Student: This site on bacterial glutamyl-tRNA amidotransferase mixes greasy methionines with lysines and arginine. How can a binder cover the nonpolar surface while accommodating so much positive charge?

The target is: MPLSAQIVEDMKTAMKAKDTVALNVIRGLKSAIKYAAIEKFGAEGELDDTDSIAVVRKEIKKRQDSVASYEGAGRQDLADTEKAEIAVLERYLPAAMSADDLVKLVEAVIAELGATTKKDMGGVMKVLQERAAGRADNRALSTEVAKRLQ

The starting 84-residue minibinder is: MSDEELFEELFRILRRHPQFRKYERRMMRLARRNPRARRLMRVYLELRRRAKNPEEKERYEIRFLTEMLVYLEEEELREELERQ

Here is the predicted structure of the unmutated complex.
Amino acid sequence: MPLSAQIVEDMKTAMKAKDTVALNVIRGLKSAIKYAAIEKFGAEGELDDTDSIAVVRKEIKKRQDSVASYEGAGRQDLADTEKAEIAVLERYLPAAMSADDLVKLVEAVIAELGATTKKDMGGVMKVLQERAAGRADNRALSTEVAKRLQ
Amino acid sequence: MSDEELFEELFRILRRHPQFRKYERRMMRLARRNPRARRLMRVYLELRRRAKNPEEKERYEIRFLTEMLVYLEEEELREELERQ
Repeated sequence: MPLSAQIVEDMKTAMKAKDTVALNVIRGLKSAIKYAAIEKFGAEGELDDTDSIAVVRKEIKKRQDSVASYEGAGRQDLADTEKAEIAVLERYLPAAMSADDLVKLVEAVIAELGATTKKDMGGVMKVLQERAAGRADNRALSTEVAKRLQ
Repeated sequence: MSDEELFEELFRILRRHPQFRKYERRMMRLARRNPRARRLMRVYLELRRRAKNPEEKERYEIRFLTEMLVYLEEEELREELERQ
């Protein structure tokens, strides 16, 4: 099921359950995805699942930063609200790739492309992002690639 | 800003962004019927007022229309569910 269809179904479920927290978070996510699509492709554009998952990760990161700030200020009540919103957003992340599978993928792509130096980083990362299909954090991928390129 | 001024400004914003004009009638109806949509409009008009250059003003207007479209789709989905 495409991510866009899952978002619509979850919005219906939240409406039926009167779950205003989920509904507000899903609405905001839908808006962020649609805005990113307009920026990248123009008025009628749509993001694919890979780009949509990147938006989900960005939305989670913003809220993780807010949690740290609120906890540092002693406002656990506000931090807990942000954590609840993160849990809603985490529904849209694919299952994380294991560390072993991530390493295997990085090694396979480097070997396939014949990559040897840091100048090859961009080409390697492009293929990795396509093949990981959003199951791996770009920072984790780039860290493993950097270990293997001179 | 009065509600009438909000509606006039929504119309002007829609004219500046023709990719959204096909939603004009539906968005105007949403704004008249939905207080949350009107609150959203006020927030974005204040952000636009504080914007430092024309590009930032345009980004706020597009972001605003994008959020209004999402509210419109949500309201239409709610109406569909109520018919079931």

Tutor: Those basic side chains offer both charged tips for pairing and hydrocarbon stems for packing. All structures and outcomes here are computed, not measured. Each variant is made from, and compared with, the template, our best design so far. Substitutions are in the binder, and the partners they touch are in the target.

Student: R59 grazes target Y35, E67 touches S31, and E74 meets M11, M15 and L23 while pairing with R27. Does binding survive R59W, E67F and E74F intact?

Tutor: No, predicted binding weakens greatly. W59 hydrogen-bonds to Y35, but F67 hardly reaches S31, and F74 keeps its packing without the salt bridge. Rigid rings may fit poorly here, though no single substitution can be blamed.

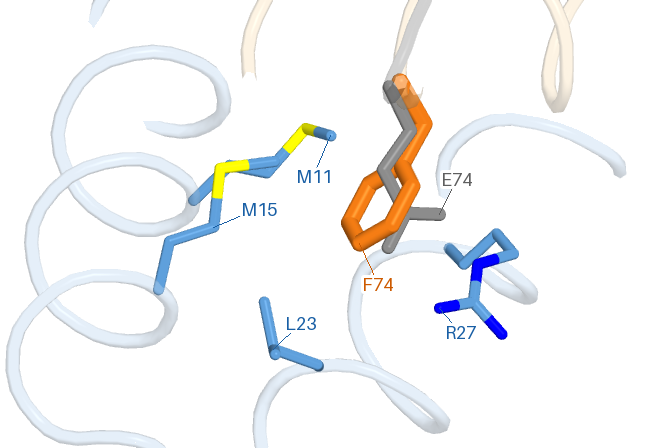
E74F, with the old side chain gray, the new one orange, and target M11, M15, L23 and R27 blue. Throughout, dashed lines are the polar contacts of just the one model drawn; the text counts only contacts that most of the models share.

Student: R63 rests on target Y35, while E73 and E74 pair with K30 and R27. Should a variant with R63F, E73H and E74R bind worse than the template?

Tutor: Yes, far worse, by prediction. No reliable bound arrangement emerges. Removing two acids and adding arginine beside positive residues plausibly turns attraction into repulsion.

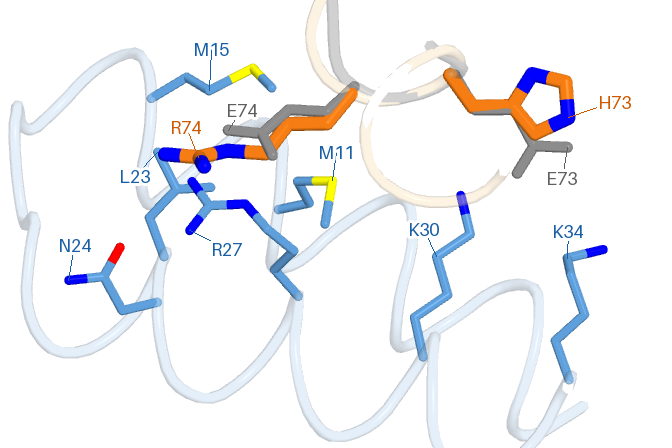
E74R and E73H, laid onto the template's pose, near target R27 and K30.

Student: Q19 touches target A43, V70 sits against K30, S31 and K34, and Y71 lies on R27. Are Q19F, V70I and Y71P tolerated without loss of affinity?

Tutor: No, much predicted affinity is lost. F19 meets E44, I70 loses K34, and P71 has no stable partner. Proline probably disturbs the binder's fourth helix, which carries most of the interface.

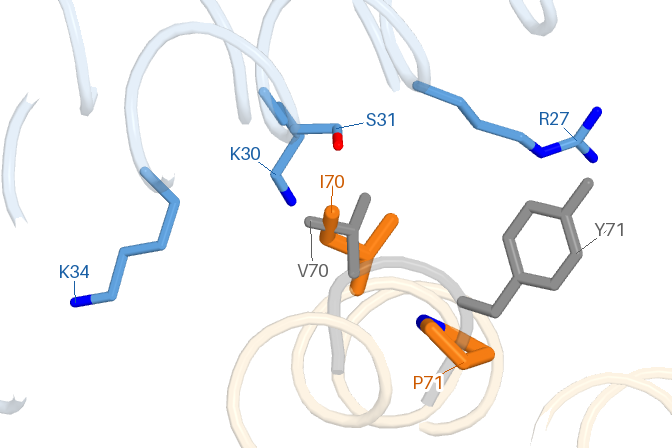
V70I and Y71P beside target R27, K30, S31 and K34.

Student: Q19 and R63 touch target A43 and Y35, and L81 covers K12 and M15. Do Q19R, R63G and L81E improve binding, or are they a liability?

Tutor: They are a predicted liability. E81 forms a salt bridge with K16 but leaves K12 and M15, while R19 and G63 only brush the target. The new ion pair apparently cannot repay the lost packing.

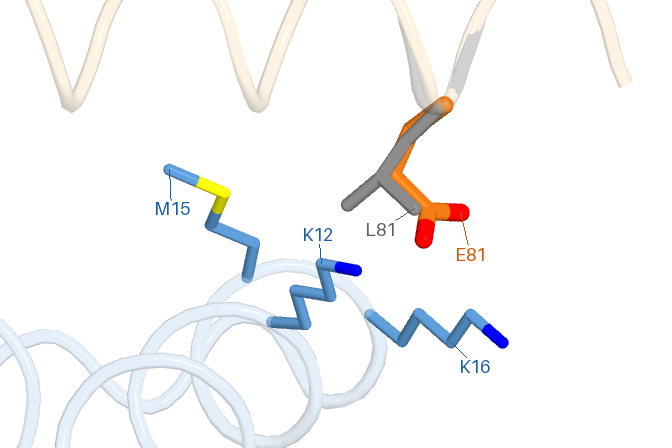
L81E beside target K12, M15 and K16.

Student: R36 sits near the like charge of target R27, L77 covers M11, K12 and M15, and L81 shares the latter two. Does binding survive R36K, L77A and L81V?

Tutor: It is predicted to weaken. K36 makes no lasting contact and binder E80 pairs with K12, but A77 loses M11 and V81 trades M15 for K16. Smaller side chains probably leave the methionines underpacked.

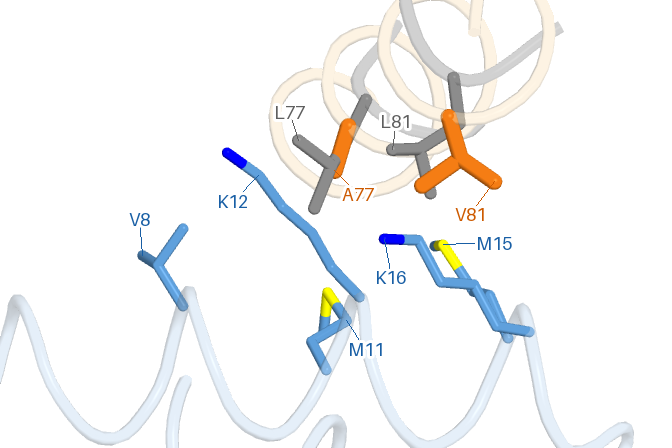
L77A and L81V beside target M11, K12, M15 and K16.

Student: R63 touches target Y35, T66 meets K34 and Y35, and E67 meets S31. Should R63M, T66D and E67S make binding worse?

Tutor: Yes, it should be far worse, and the binder's modelled placement is uncertain. Aspartate may be costly to bury against Y35, but there are no dependable contacts to confirm that.

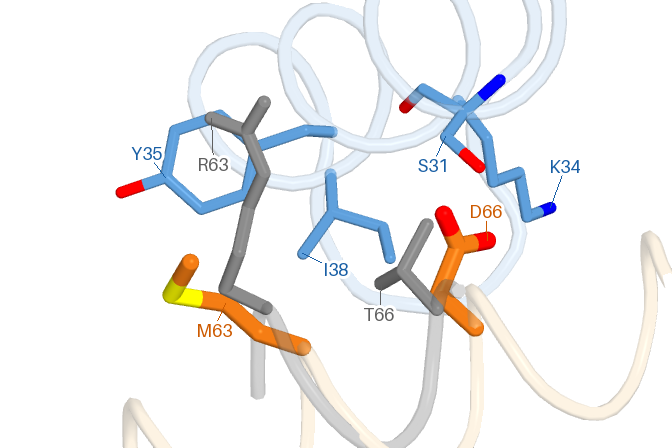
T66D and R63M near target K34 and Y35.

Student: F20 grazes target I38, R63 touches Y35, and L77 covers M11, K12 and M15. Are F20M, R63H and L77F tolerated?

Tutor: No, computed affinity falls sharply. H63 retains Y35, but M20 has no steady partner, F77 loses M11, and binder L69 and L81 lose packing. The substitutions may unsettle how the helix sits.

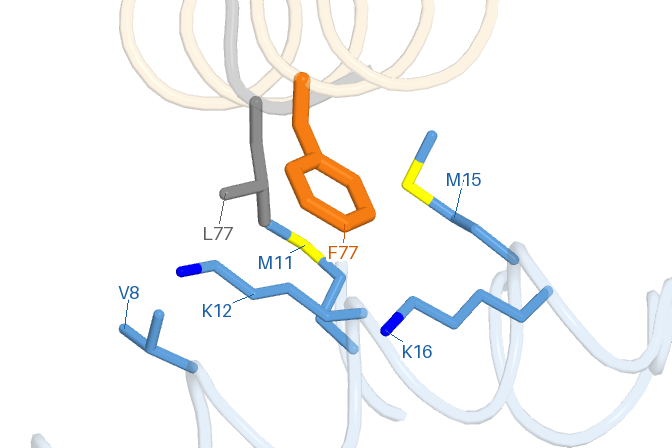
L77F beside target M11, K12 and M15.

Student: K22 has no steady partner, Y71 lies on target R27, and E74 pairs with that arginine. Do K22E, Y71F and E74R help or hurt?

Tutor: They hurt predicted binding badly, leaving no trustworthy pose. Both variants carrying R74 fare this way, which suggests repulsion from R27, although neither isolates it.

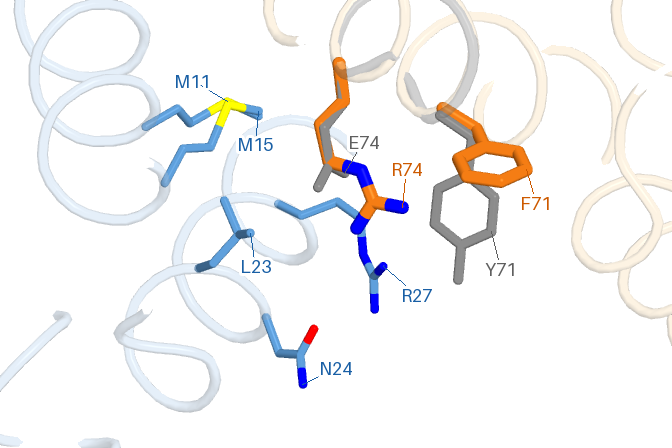
E74R and Y71F near target M11, M15, L23 and R27.

Student: R63 and T66 share target Y35, T66 also meets K34, and L81 covers K12 and M15. Does binding survive R63M, T66A and L81W intact?

Tutor: Yes, and it is predicted to improve, so this becomes the template. M63 and A66 keep those contacts, W81 lies on K16, and binder F20 gains A43. Alanine may stabilize the helix while tryptophan covers a lysine stem. M63 also appears in a much poorer variant, so its companions matter.

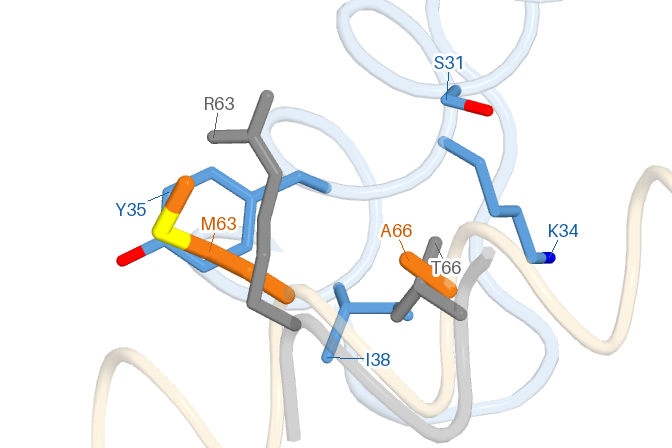
T66A and R63M beside target K34, Y35 and I38.

Student: In this template, Y23 grazes target E44, V70 meets R27, K30 and S31, and L77 covers V8, M11, K12 and M15. Should Y23F, V70I and L77D bind worse?

Tutor: Yes, far worse in the prediction, with no well-defined pose. Burying aspartate among methionines is a likely cost, and I70 may also crowd its site.

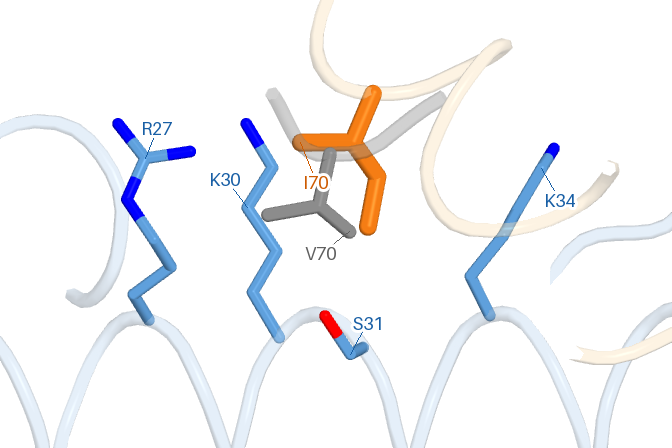
V70I near target R27, K30, S31 and K34.

Student: L69 touches target K34, E74 touches M11 and pairs with R27, and L77 covers that same methionine patch. Are L69F, E74M and L77W tolerated?

Tutor: Yes, and expected affinity even improves, so all three join the template. F69 and W77 keep their partners, while M74 spans M11, M15, L23 and R27. Binder E67 now pairs with R27 and hydrogen-bonds to S31, and binder Y23 hydrogen-bonds to E44. Flexible methionine may fit where phenylalanine seems not to, with another acid satisfying R27.

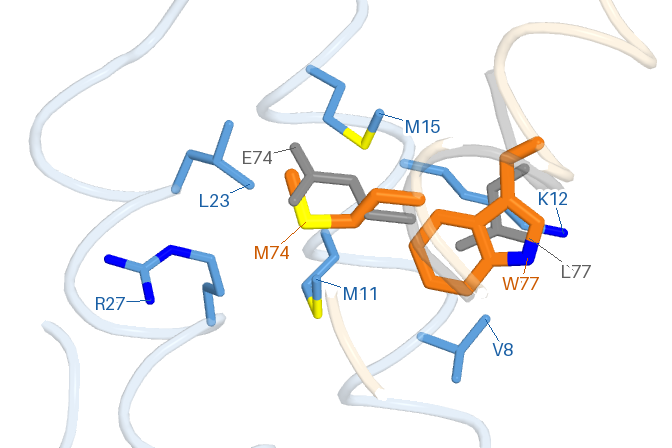
L77W and E74M beside target V8, M11, M15, L23 and R27.

Student: F69 rests on target K34, V70 on K30 and S31, and R78 on M15. Are F69D, V70L and R78E an improvement or a liability?

Tutor: A large predicted liability. E78 keeps M15, but D69 loses K34 despite their opposite charges. L70 meets M11, R27 and K30, and binder Q19 and F20 lose contacts. Lost packing at 69 and extra bulk at 70 may shift the binder.

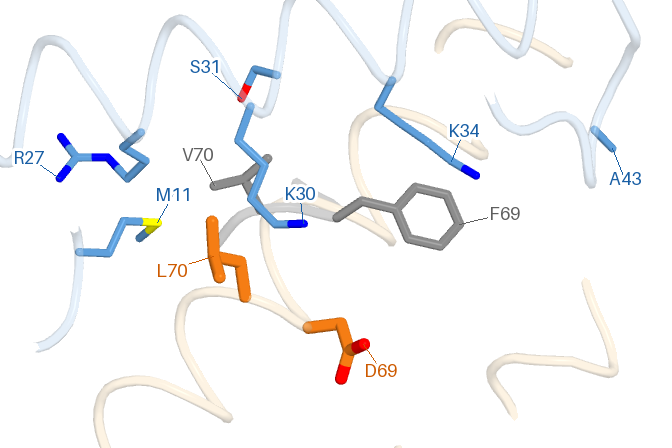
V70L and F69D near target M11, R27, K30 and K34.

Student: Binder A31 and R83 lack steady partners, while I62 touches target Y35 and I38. Does binding survive A31M, I62R and R83N?

Tutor: Yes, predicted binding is about unchanged, and the template stays. R62 keeps both contacts and adds a salt bridge to E39, while M31 and N83 remain unengaged. Binder E67 loses its hydrogen bond to target S31, perhaps offsetting the gain.

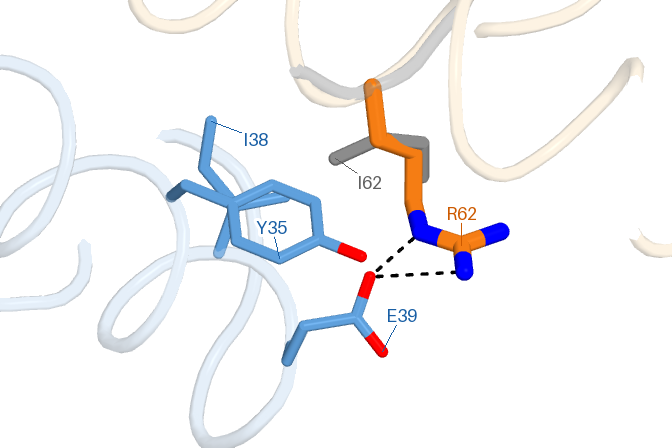
I62R beside target Y35, I38 and E39.

Student: S2 and L40 make no lasting contact, and Q19 touches target A43. Should S2G, Q19A and L40A bind worse?

Tutor: No, the prediction is about the same, so the template is kept. A19 only skims A43, suggesting that the glutamine contributes little.

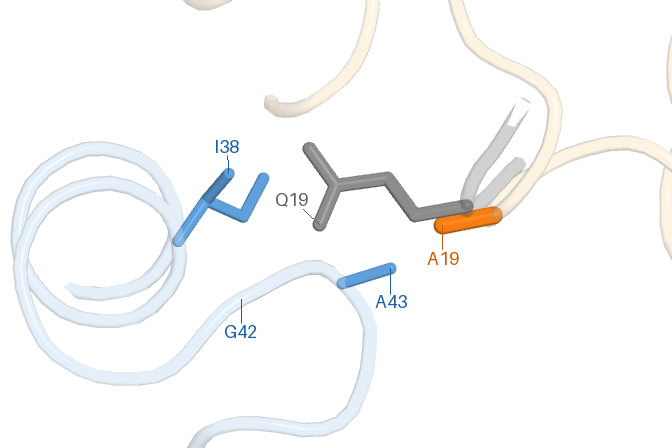
Q19A near target I38, G42 and A43.

Student: F20 meets target I38 and A43, F69 meets K34, and W81 now covers K12, M15 and K16. Are F20I, F69L and W81Y tolerated?

Tutor: No, modelled affinity drops steeply. I20 keeps only A43, L69 scarcely reaches K34, and Y81 keeps only K16. Shrinking three aromatics together probably sacrifices too much buried surface.

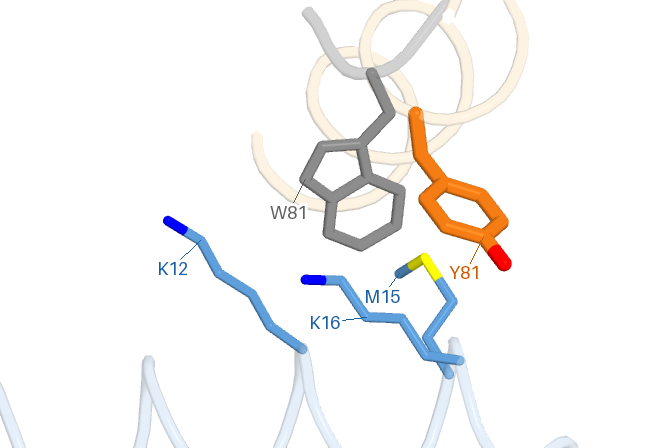
W81Y beside target K12, M15 and K16.

Student: Y23 hydrogen-bonds to target E44, R59 rests on Y35, and I62 on Y35 and I38. Do Y23I, R59G and I62R help or hurt?

Tutor: They are predicted to hurt. I23 loses E44 and G59 hardly touches Y35, while R62 adds packing on E39. Since R62 also occurs in a neutral variant, the other two substitutions are likelier causes.

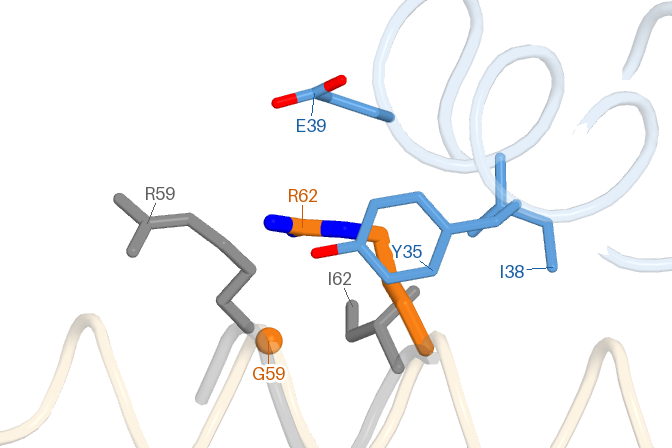
I62R and R59G beside target Y35, I38 and E39.

Student: Which design is best overall?

Tutor: The one carrying R63M, T66A, L69F, E74M, L77W and L81W. It has a confidently modelled interface and is predicted to bind far better than the start.

Its sequence is: MSDEELFEELFRILRRHPQFRKYERRMMRLARRNPRARRLMRVYLELRRRAKNPEEKERYEIMFLAEMFVYLEMEEWREEWERQ

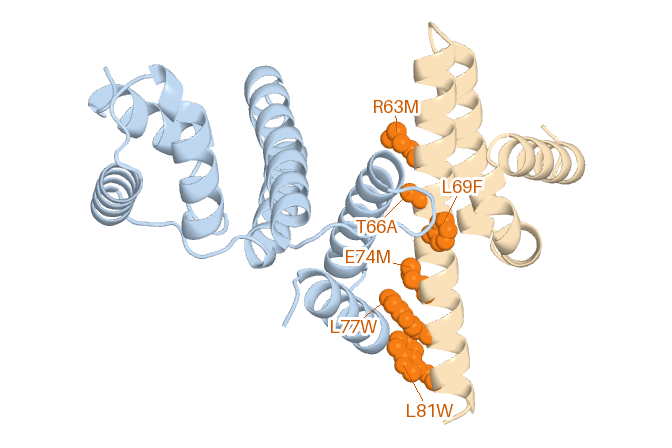
The final complex, with the target pale blue, the binder pale orange and side chains that differ from the start as orange spheres.

Student: What does this target want from a binder?

Tutor: The predictions favor broad nonpolar packing from the binder's fourth helix: flexible M74 and large W77 and W81 over the target's methionine patch, F69 on target K34, and M63 and small A66 against target Y35. They favor compact valine at 70, with acids at 67 and 73 pairing with target R27 and K30. From the second helix, F20 packs against target I38 and A43, and Y23 hydrogen-bonds to target E44.

They disfavor arginine at 74, aspartate at 66, 69 or 77, proline or glycine in the fourth helix, and smaller side chains at the aromatic contacts. Because substitutions come in groups, each individual preference remains an inference.